Mutating an antibody Fv against ferrous iron transport protein A

The antibody covered a highly charged surface of ferrous iron transport protein A from Calditrichota. That surface took in the lysine-rich N-terminal segment, a strand running into an acidic loop, and an arginine-rich stretch of helix and strand near the C-terminus. All structures and effects on binding described here came from evaluating computer-modelled interfaces, and none was measured.

The target, possibly a single domain of the protein: MKKDKPTKILPLSELKPGEEGTISEISDDFDSQDRLMELGLNRGTPVRVIKYAPLGDPMEINIRGYYLSIRKDMARHIRVRRRRRGRHFGN

The starting Fv: VH: EVQLLESGGGLVQPGGSLRLSCAASGFTISKYAMSWVRQAPGKGLEWVSAIDDDRGDIYYADSVKGRFTISRDNSKNTLYLQMNSLRAEDTAVYYCAKPEFGRDYWGQGTLVTVSS VL: DIQMTQSPSSLSASVGDRVTITCRASQSIYDVLNWYQQKPGKAPKLLIYAATTLQSGVPSRFSGSGSGTDFTLTISSLQPEDFATYYCQQQYEDFLFTFGQGTKVEIK

Predicted complex (target, then binder):
């Protein structure tokens, strides 16, 4: 019998600048799911939030080394497993 | 197209054992998290156990830990719940579920009655 | 463990009434909350996910609000087919998706 500690799952739209996560799931009921997956937002993909626009939306993320702007109403349909807040090895 | 079909419920005496099965169709069971949820007569829903995708992480509610074992047979696309040392409070309809973000799928449930 | 507390445990209402059910989480779960409807003898049916997003095919009289710890399910004009028990569920703890104790809605 294998036991593991549960991880926390939250929407990508709730990560703060500098926070990182790994994509766990995109909503099956969301009509833009295929489009998001085409942008590389697939299960297991690391993502980092860079910043939010001045009014708090859209948000800019880094995914696989490139930058993507995404509205929060789309990002809330992407679940992530949050990694611990950031160690910066290259200060 | 997704279907979950539970079986194996029945009447059993306290201290007895039963194995529940959940035959899945329309998807590959090993690629998704699967869970068991039960509901005692006239009571609310209680999460019982879950098994993760191919990583195989397994979780139990405290009320069943040590007595119940979740498993799956990927070749038969079937989820199992082995229930040992059954108690009267384990009497419930047991649902197999495939929880998803935005949708989830439930079986029809199978009744387990633990009665002396 | 995250505990989900629903209120009220039951209520009676007339067709056409506005019905409100609340759910409180023992810690912040952001918007990672589902609402289910269950009719007697049937498996639960998902109504609302991500606290506020109406599942496809669910009538628009259902709505969800809230985030953090306090959540509300509202039925704007109760219909005879809405006689059921309603459950909230948190999905913030991966795989340990706990439910509220339920709210039974009786139509009078």

Residues are numbered sequentially along each chain, with no antibody numbering scheme applied. Binder residues carry VH or VL, and all others belong to the target. Each mutant was built on the running best and compared with it.

1. VL Y49→Q made predicted binding much weaker. This framework tyrosine had hydrogen-bonded to target S27 and D29 in the acidic loop while resting against D29. With glutamine, the complex could not be modelled reliably, so there were no new contacts to interpret. Glutamine can also form hydrogen bonds, which suggests that the reach and rigid ring of tyrosine mattered. The starting design remained the running best.

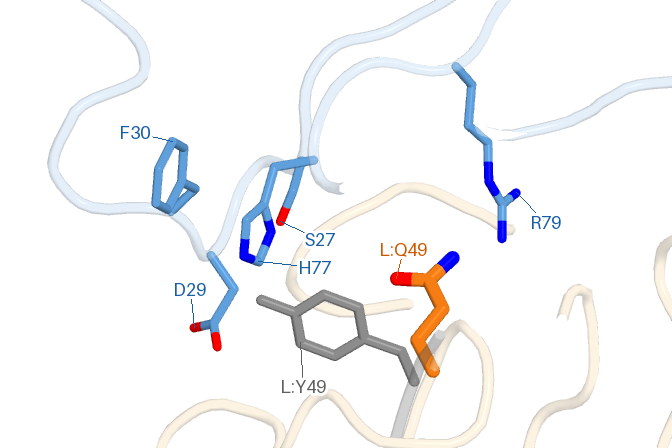
VL Y49→Q is overlaid on the earlier design's pose near target S27, D29 and H77, with the old side chain gray, the new one orange and target residues blue. Each close-up shows one of several predicted models, with close polar atoms joined by dashes; the text counts only contacts that most of the models share.

2. With VH F101→D, computed binding went down sharply. The CDR-H3 phenylalanine had lain against target E25, S27, H77 and R79, its backbone hydrogen-bonding to E25 and to the backbone of D28. The mutant gave no dependable binding geometry and was dropped. Aspartate removed a broad nonpolar surface and would have brought negative charge near E25, and either could have contributed.

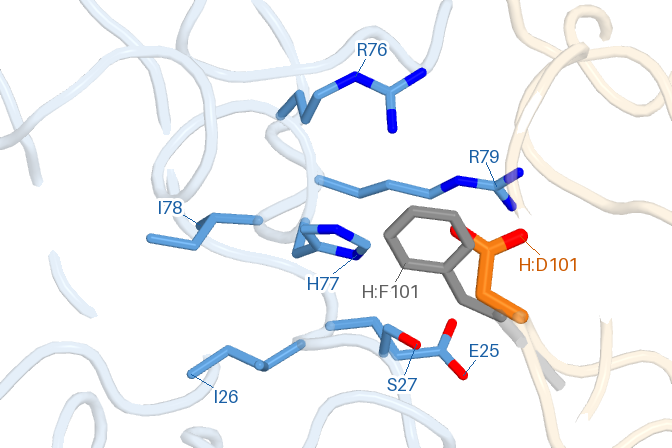
VH F101→D is overlaid on the earlier design's pose beside target E25, S27, H77 and R79.

3. VL F95→Y left predicted binding about the same. In CDR-L3, the phenylalanine had only grazed target R81, whereas the tyrosine hydrogen-bonded to it. An exposed arginine is already well served by water, so the new bond may have offered little net gain. The mutation was not kept.

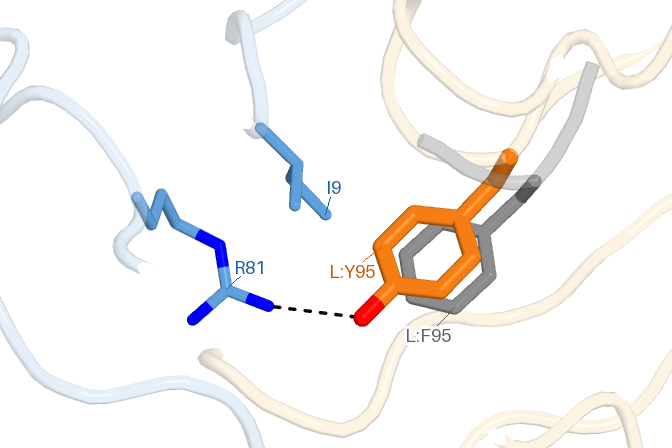
VL F95→Y is shown with target I9 and R81.

4. Computed binding also held steady with VL A50→S. This CDR-L2 position hydrogen-bonded to target R76 through its backbone, which serine did just as alanine had. The added hydroxyl found no partner on the target, and alanine stayed.

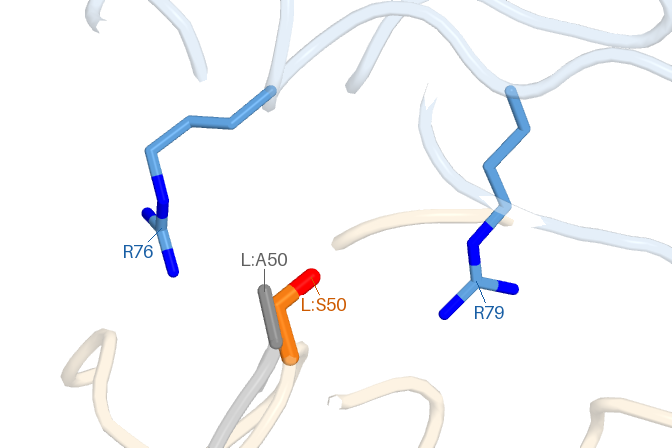
VL A50→S is shown with target R76 and R79.

5. For VH F101→G, predicted binding was far weaker, and the antibody could not be placed on the target with any certainty. Glycine adds no charge, so the aspartate result need not have been a matter of repulsion. Both mutants lacked the ring that had lain against target E25, S27, H77 and R79, making that packing the likeliest common loss. Phenylalanine was retained.

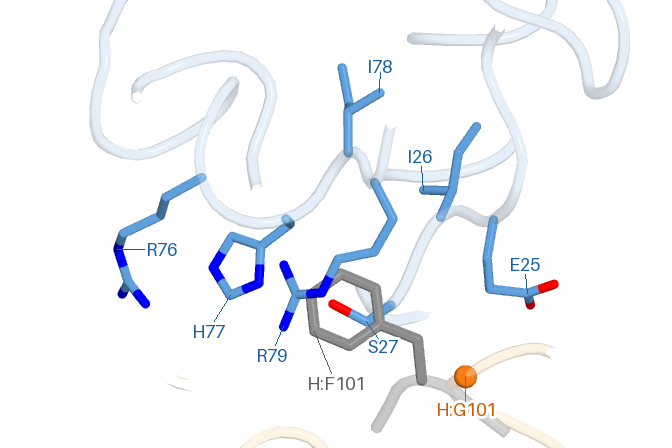
VH F101→G is shown with target E25, S27, H77 and R79.

6. VH I58→T sent computed binding up. The CDR-H2 isoleucine had just brushed target K2, and threonine made no persistent target contact at all. Elsewhere, the VH K31 backbone gained a hydrogen bond to R43, and VL Q55 came to rest against D29. The benefit may therefore have been indirect, perhaps a small shift in how the Fv sat, but the local contacts did not explain it. This mutant became the running best.

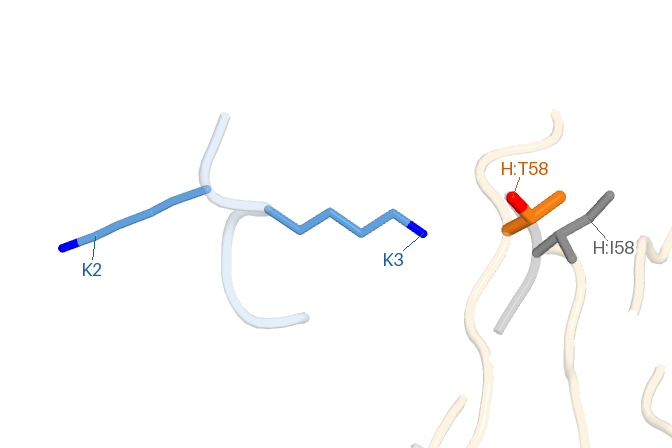
VH I58→T is shown with target K2 and K3.

7. Predicted binding was stronger with VL D94→E, which was carried forward alongside VH T58. Like aspartate, this CDR-L3 glutamate formed a main-chain hydrogen bond with target T7, touched I9 and made a salt bridge with R81. It also packed against R81, so the extra methylene plausibly gave a closer fit with the same charge. VH F101 gained contact with I26, while the VH K31 bond to R43, a salt bridge from VH D53 to R81 and the packing of VH R103 on D28 were lost. The earlier bond from VH K31 thus appeared dispensable.

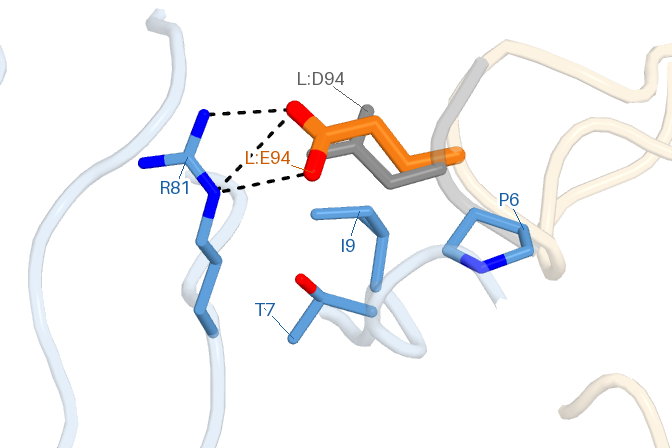
VL D94→E is shown with target P6, T7, I9 and R81.

8. VH Y59→F made little difference to computed binding. The CDR-H2 tyrosine had leaned on target P6, while phenylalanine held no lasting contact, and VL E94 picked up packing against T7. Either the proline contact was worth little or the new one offset it. The running best kept tyrosine.

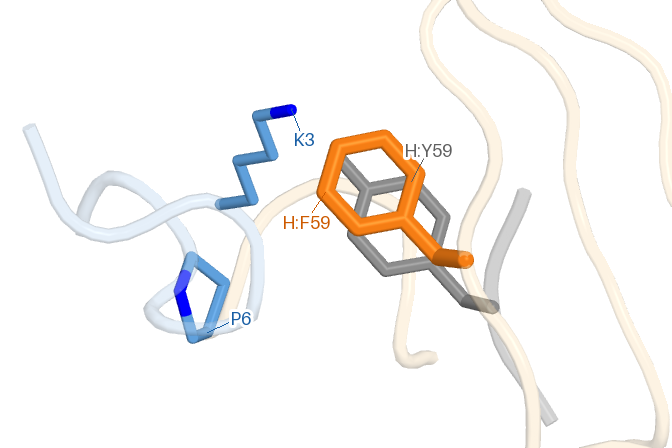
VH Y59→F is shown with target K3 and P6.

9. With VH E100→K, computed binding went up. The CDR-H3 glutamate had sat close to target E25 and D28, negative charge facing negative charge. Lysine formed salt bridges with both and laid its aliphatic stem against them. Exchanging repulsion for attraction was the likely source of the gain, and no contacts changed elsewhere. VH K100 joined VH T58 and VL E94 in the running best.

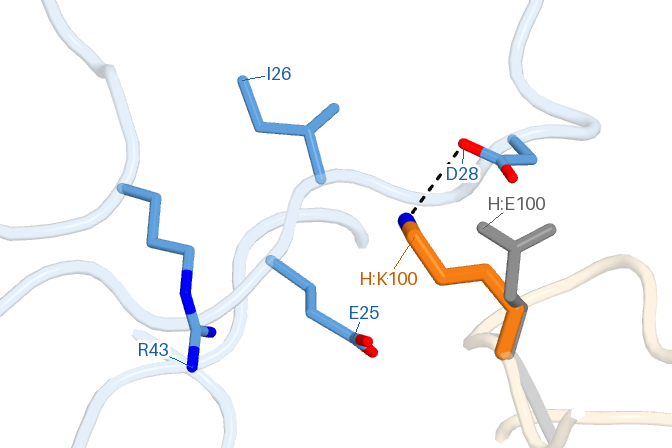
VH E100→K is shown with target E25, I26, D28 and R43.

10. VH G102→H weakened predicted binding greatly and was discarded. The CDR-H3 glycine had made only glancing contact with target S27, D28 and D29. Histidine hydrogen-bonded to E25 and D28, including the D28 backbone, and pressed against both residues and S27. VH D53 also regained its salt bridge with R81. However, VH F101 lost its main-chain bond with D28, VH R103 its salt bridge with D29, and VL Y30 a hydrogen bond to R82. The bulky ring probably disturbed the fit of CDR-H3 against the acidic loop, costing more than its own contacts returned.

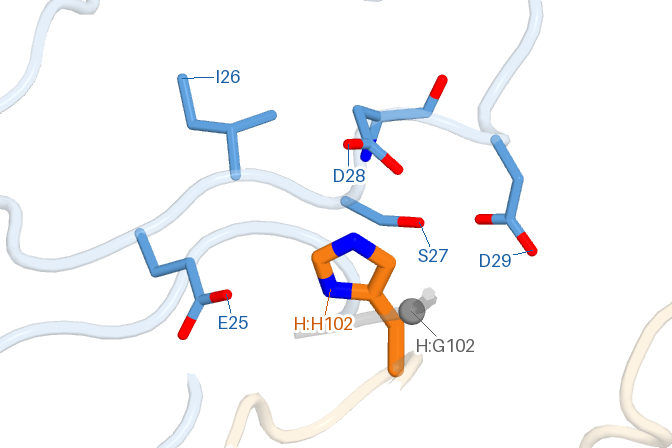
VH G102→H is shown with target E25, S27, D28 and D29.

11. Predicted binding was essentially unchanged by VL E93→D. The shorter CDR-L3 acid still touched target P6 and paired with K8, although VH K100 no longer packed against E25. The flexible target lysine could presumably meet a carboxylate at either length. Glutamate stayed in place.

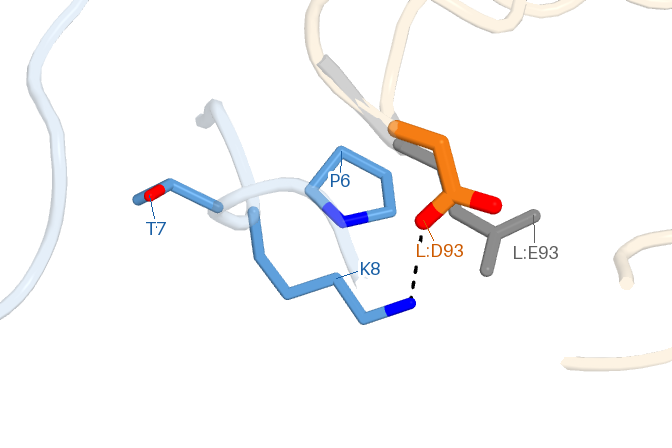
VL E93→D is shown with target P6, T7 and K8.

12. VH D53→E had no appreciable effect on computed binding. Either acid at this CDR-H2 position made a salt bridge with target R43. Unlike the same substitution at VL 94, the longer side chain added no packing, which may be why it brought no gain. It was not adopted.

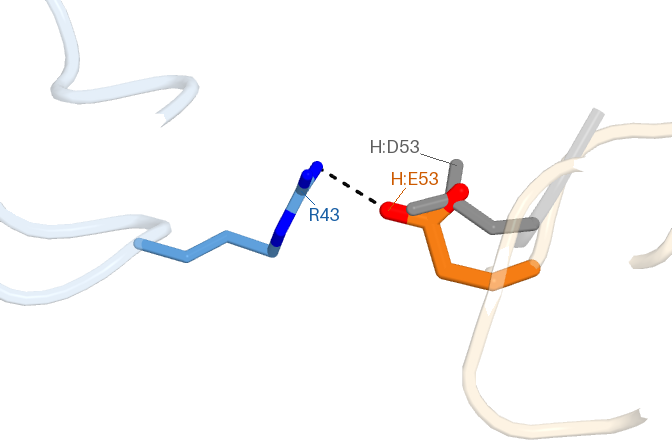
VH D53→E is shown with target R43.

13. After VL Q91→R, predicted binding was about where it had been. The CDR-L3 glutamine had hydrogen-bonded to target R79, whereas arginine gave up that bond and only skimmed I9. R79 instead formed a salt bridge with VL D31 and lay against VL V32, and VH K100 lost its packing on E25. The new partners for R79 may have compensated for the losses. The running best was unchanged.

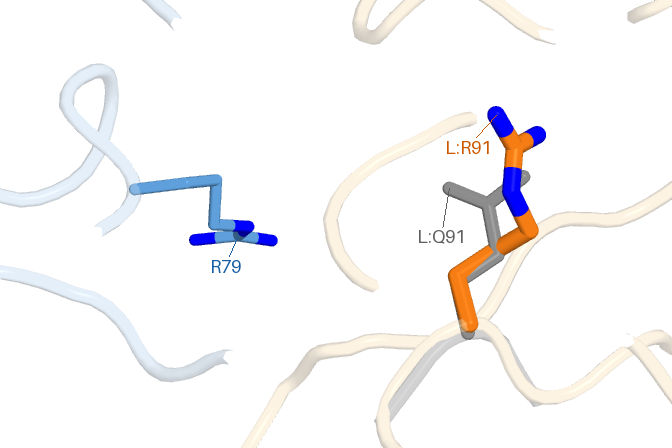
VL Q91→R is shown with target R79.

14. Computed binding stayed level with VL L96→A. Alanine at this CDR-L3 position still reached target P6, as leucine had. VH Y59 also made contact with that proline, and VL E94 gained a hydrogen bond to S24. The bulk of leucine seemed unnecessary, but removing it gave no advantage, so leucine remained.

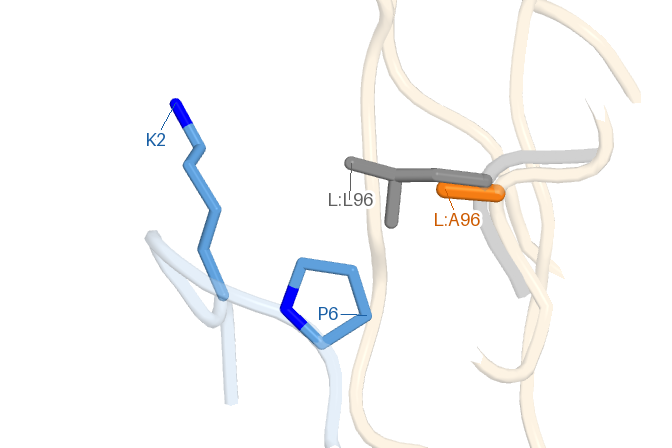
VL L96→A is shown with target K2 and P6.

15. VL V32→L left predicted binding much as before. The CDR-L1 valine had sat at the edge of contact with target I9, L10, P11 and R79, and leucine packed against I9, P11 and R79. VL Y30 also reached P11, VH D57 touched M1, and VH T58 made a main-chain bond with M1. Against that, VL Q55 lost contact with D29, and VL E93 lost its salt bridge with K8. Gains and losses apparently cancelled, and valine was kept.

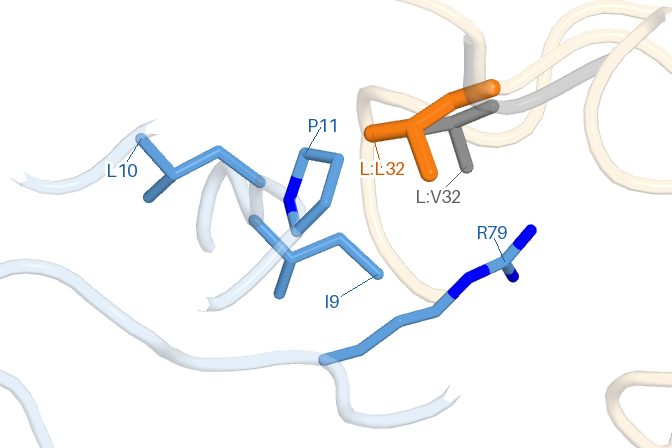
VL V32→L is shown with target I9, L10, P11 and R79.

16. With VH F101→Y, predicted binding was weaker. Tyrosine preserved the packing and backbone bonds of phenylalanine and added a hydrogen bond to the backbone of target R76. VH K100 also gained a bond to the I26 backbone, and VL Q91 packed against R79. These contacts did not account for the decline, although partly burying a hydroxyl may have carried a cost. The loss was milder than with aspartate or glycine, consistent with the ring supplying much of what this site needed. Phenylalanine stayed.

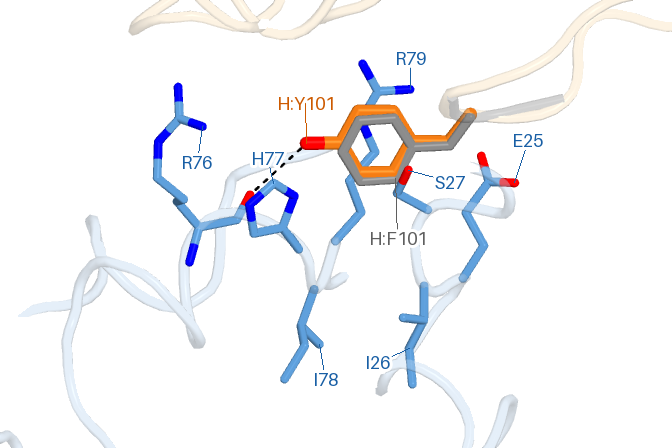
VH F101→Y is shown with target E25, S27, R76, H77 and R79.

The best design overall was mutant 9, carrying VH I58→T/VH E100→K/VL D94→E. Its interface was modelled with confidence, and its predicted binding was much stronger than that of the starting Fv.

Its sequences: VH: EVQLLESGGGLVQPGGSLRLSCAASGFTISKYAMSWVRQAPGKGLEWVSAIDDDRGDTYYADSVKGRFTISRDNSKNTLYLQMNSLRAEDTAVYYCAKPKFGRDYWGQGTLVTVSS VL: DIQMTQSPSSLSASVGDRVTITCRASQSIYDVLNWYQQKPGKAPKLLIYAATTLQSGVPSRFSGSGSGTDFTLTISSLQPEDFATYYCQQQYEEFLFTFGQGTKVEIK

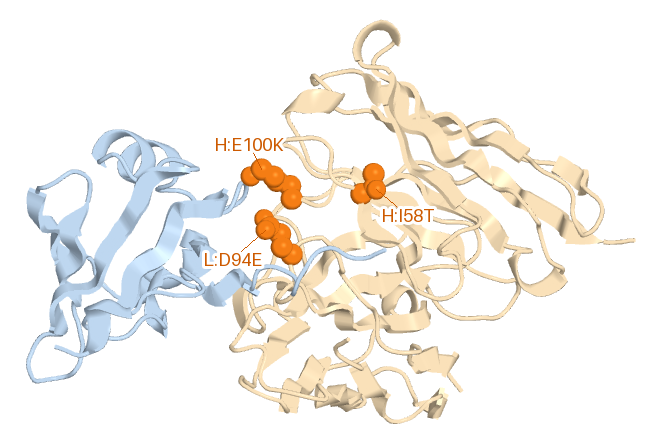
The whole final complex is shown with the target pale blue, the binder pale orange and the side chains that differ from the start as orange spheres.

For this target, the predictions favored aromatic anchors surrounded by complementary charge. The anchors were phenylalanine at VH 101, against target E25, S27, H77 and R79, and tyrosine at VL 49, hydrogen-bonding to S27 and D29. The acidic patch suited lysine at VH 100, facing E25 and D28, with VH R103 paired to D29 and a glycine at VH 102 between them. Basic target residues were met by acids: glutamate was preferred at VL 94 for R81, while either length served at VL 93 for K8 and VH 53 for R43. VL D31 paired with R76 and VL Y92 lay along K8 and I9, though neither was varied. Threonine was favored over isoleucine at VH 58, for reasons that remained unclear.

The predictions argued against removing either aromatic ring, adding a hydroxyl at VH 101, crowding VH 102 with a side chain as bulky as histidine, or leaving an acid at VH 100. Extra contacts alone were a poor guide, since they often came with unchanged or weaker computed binding.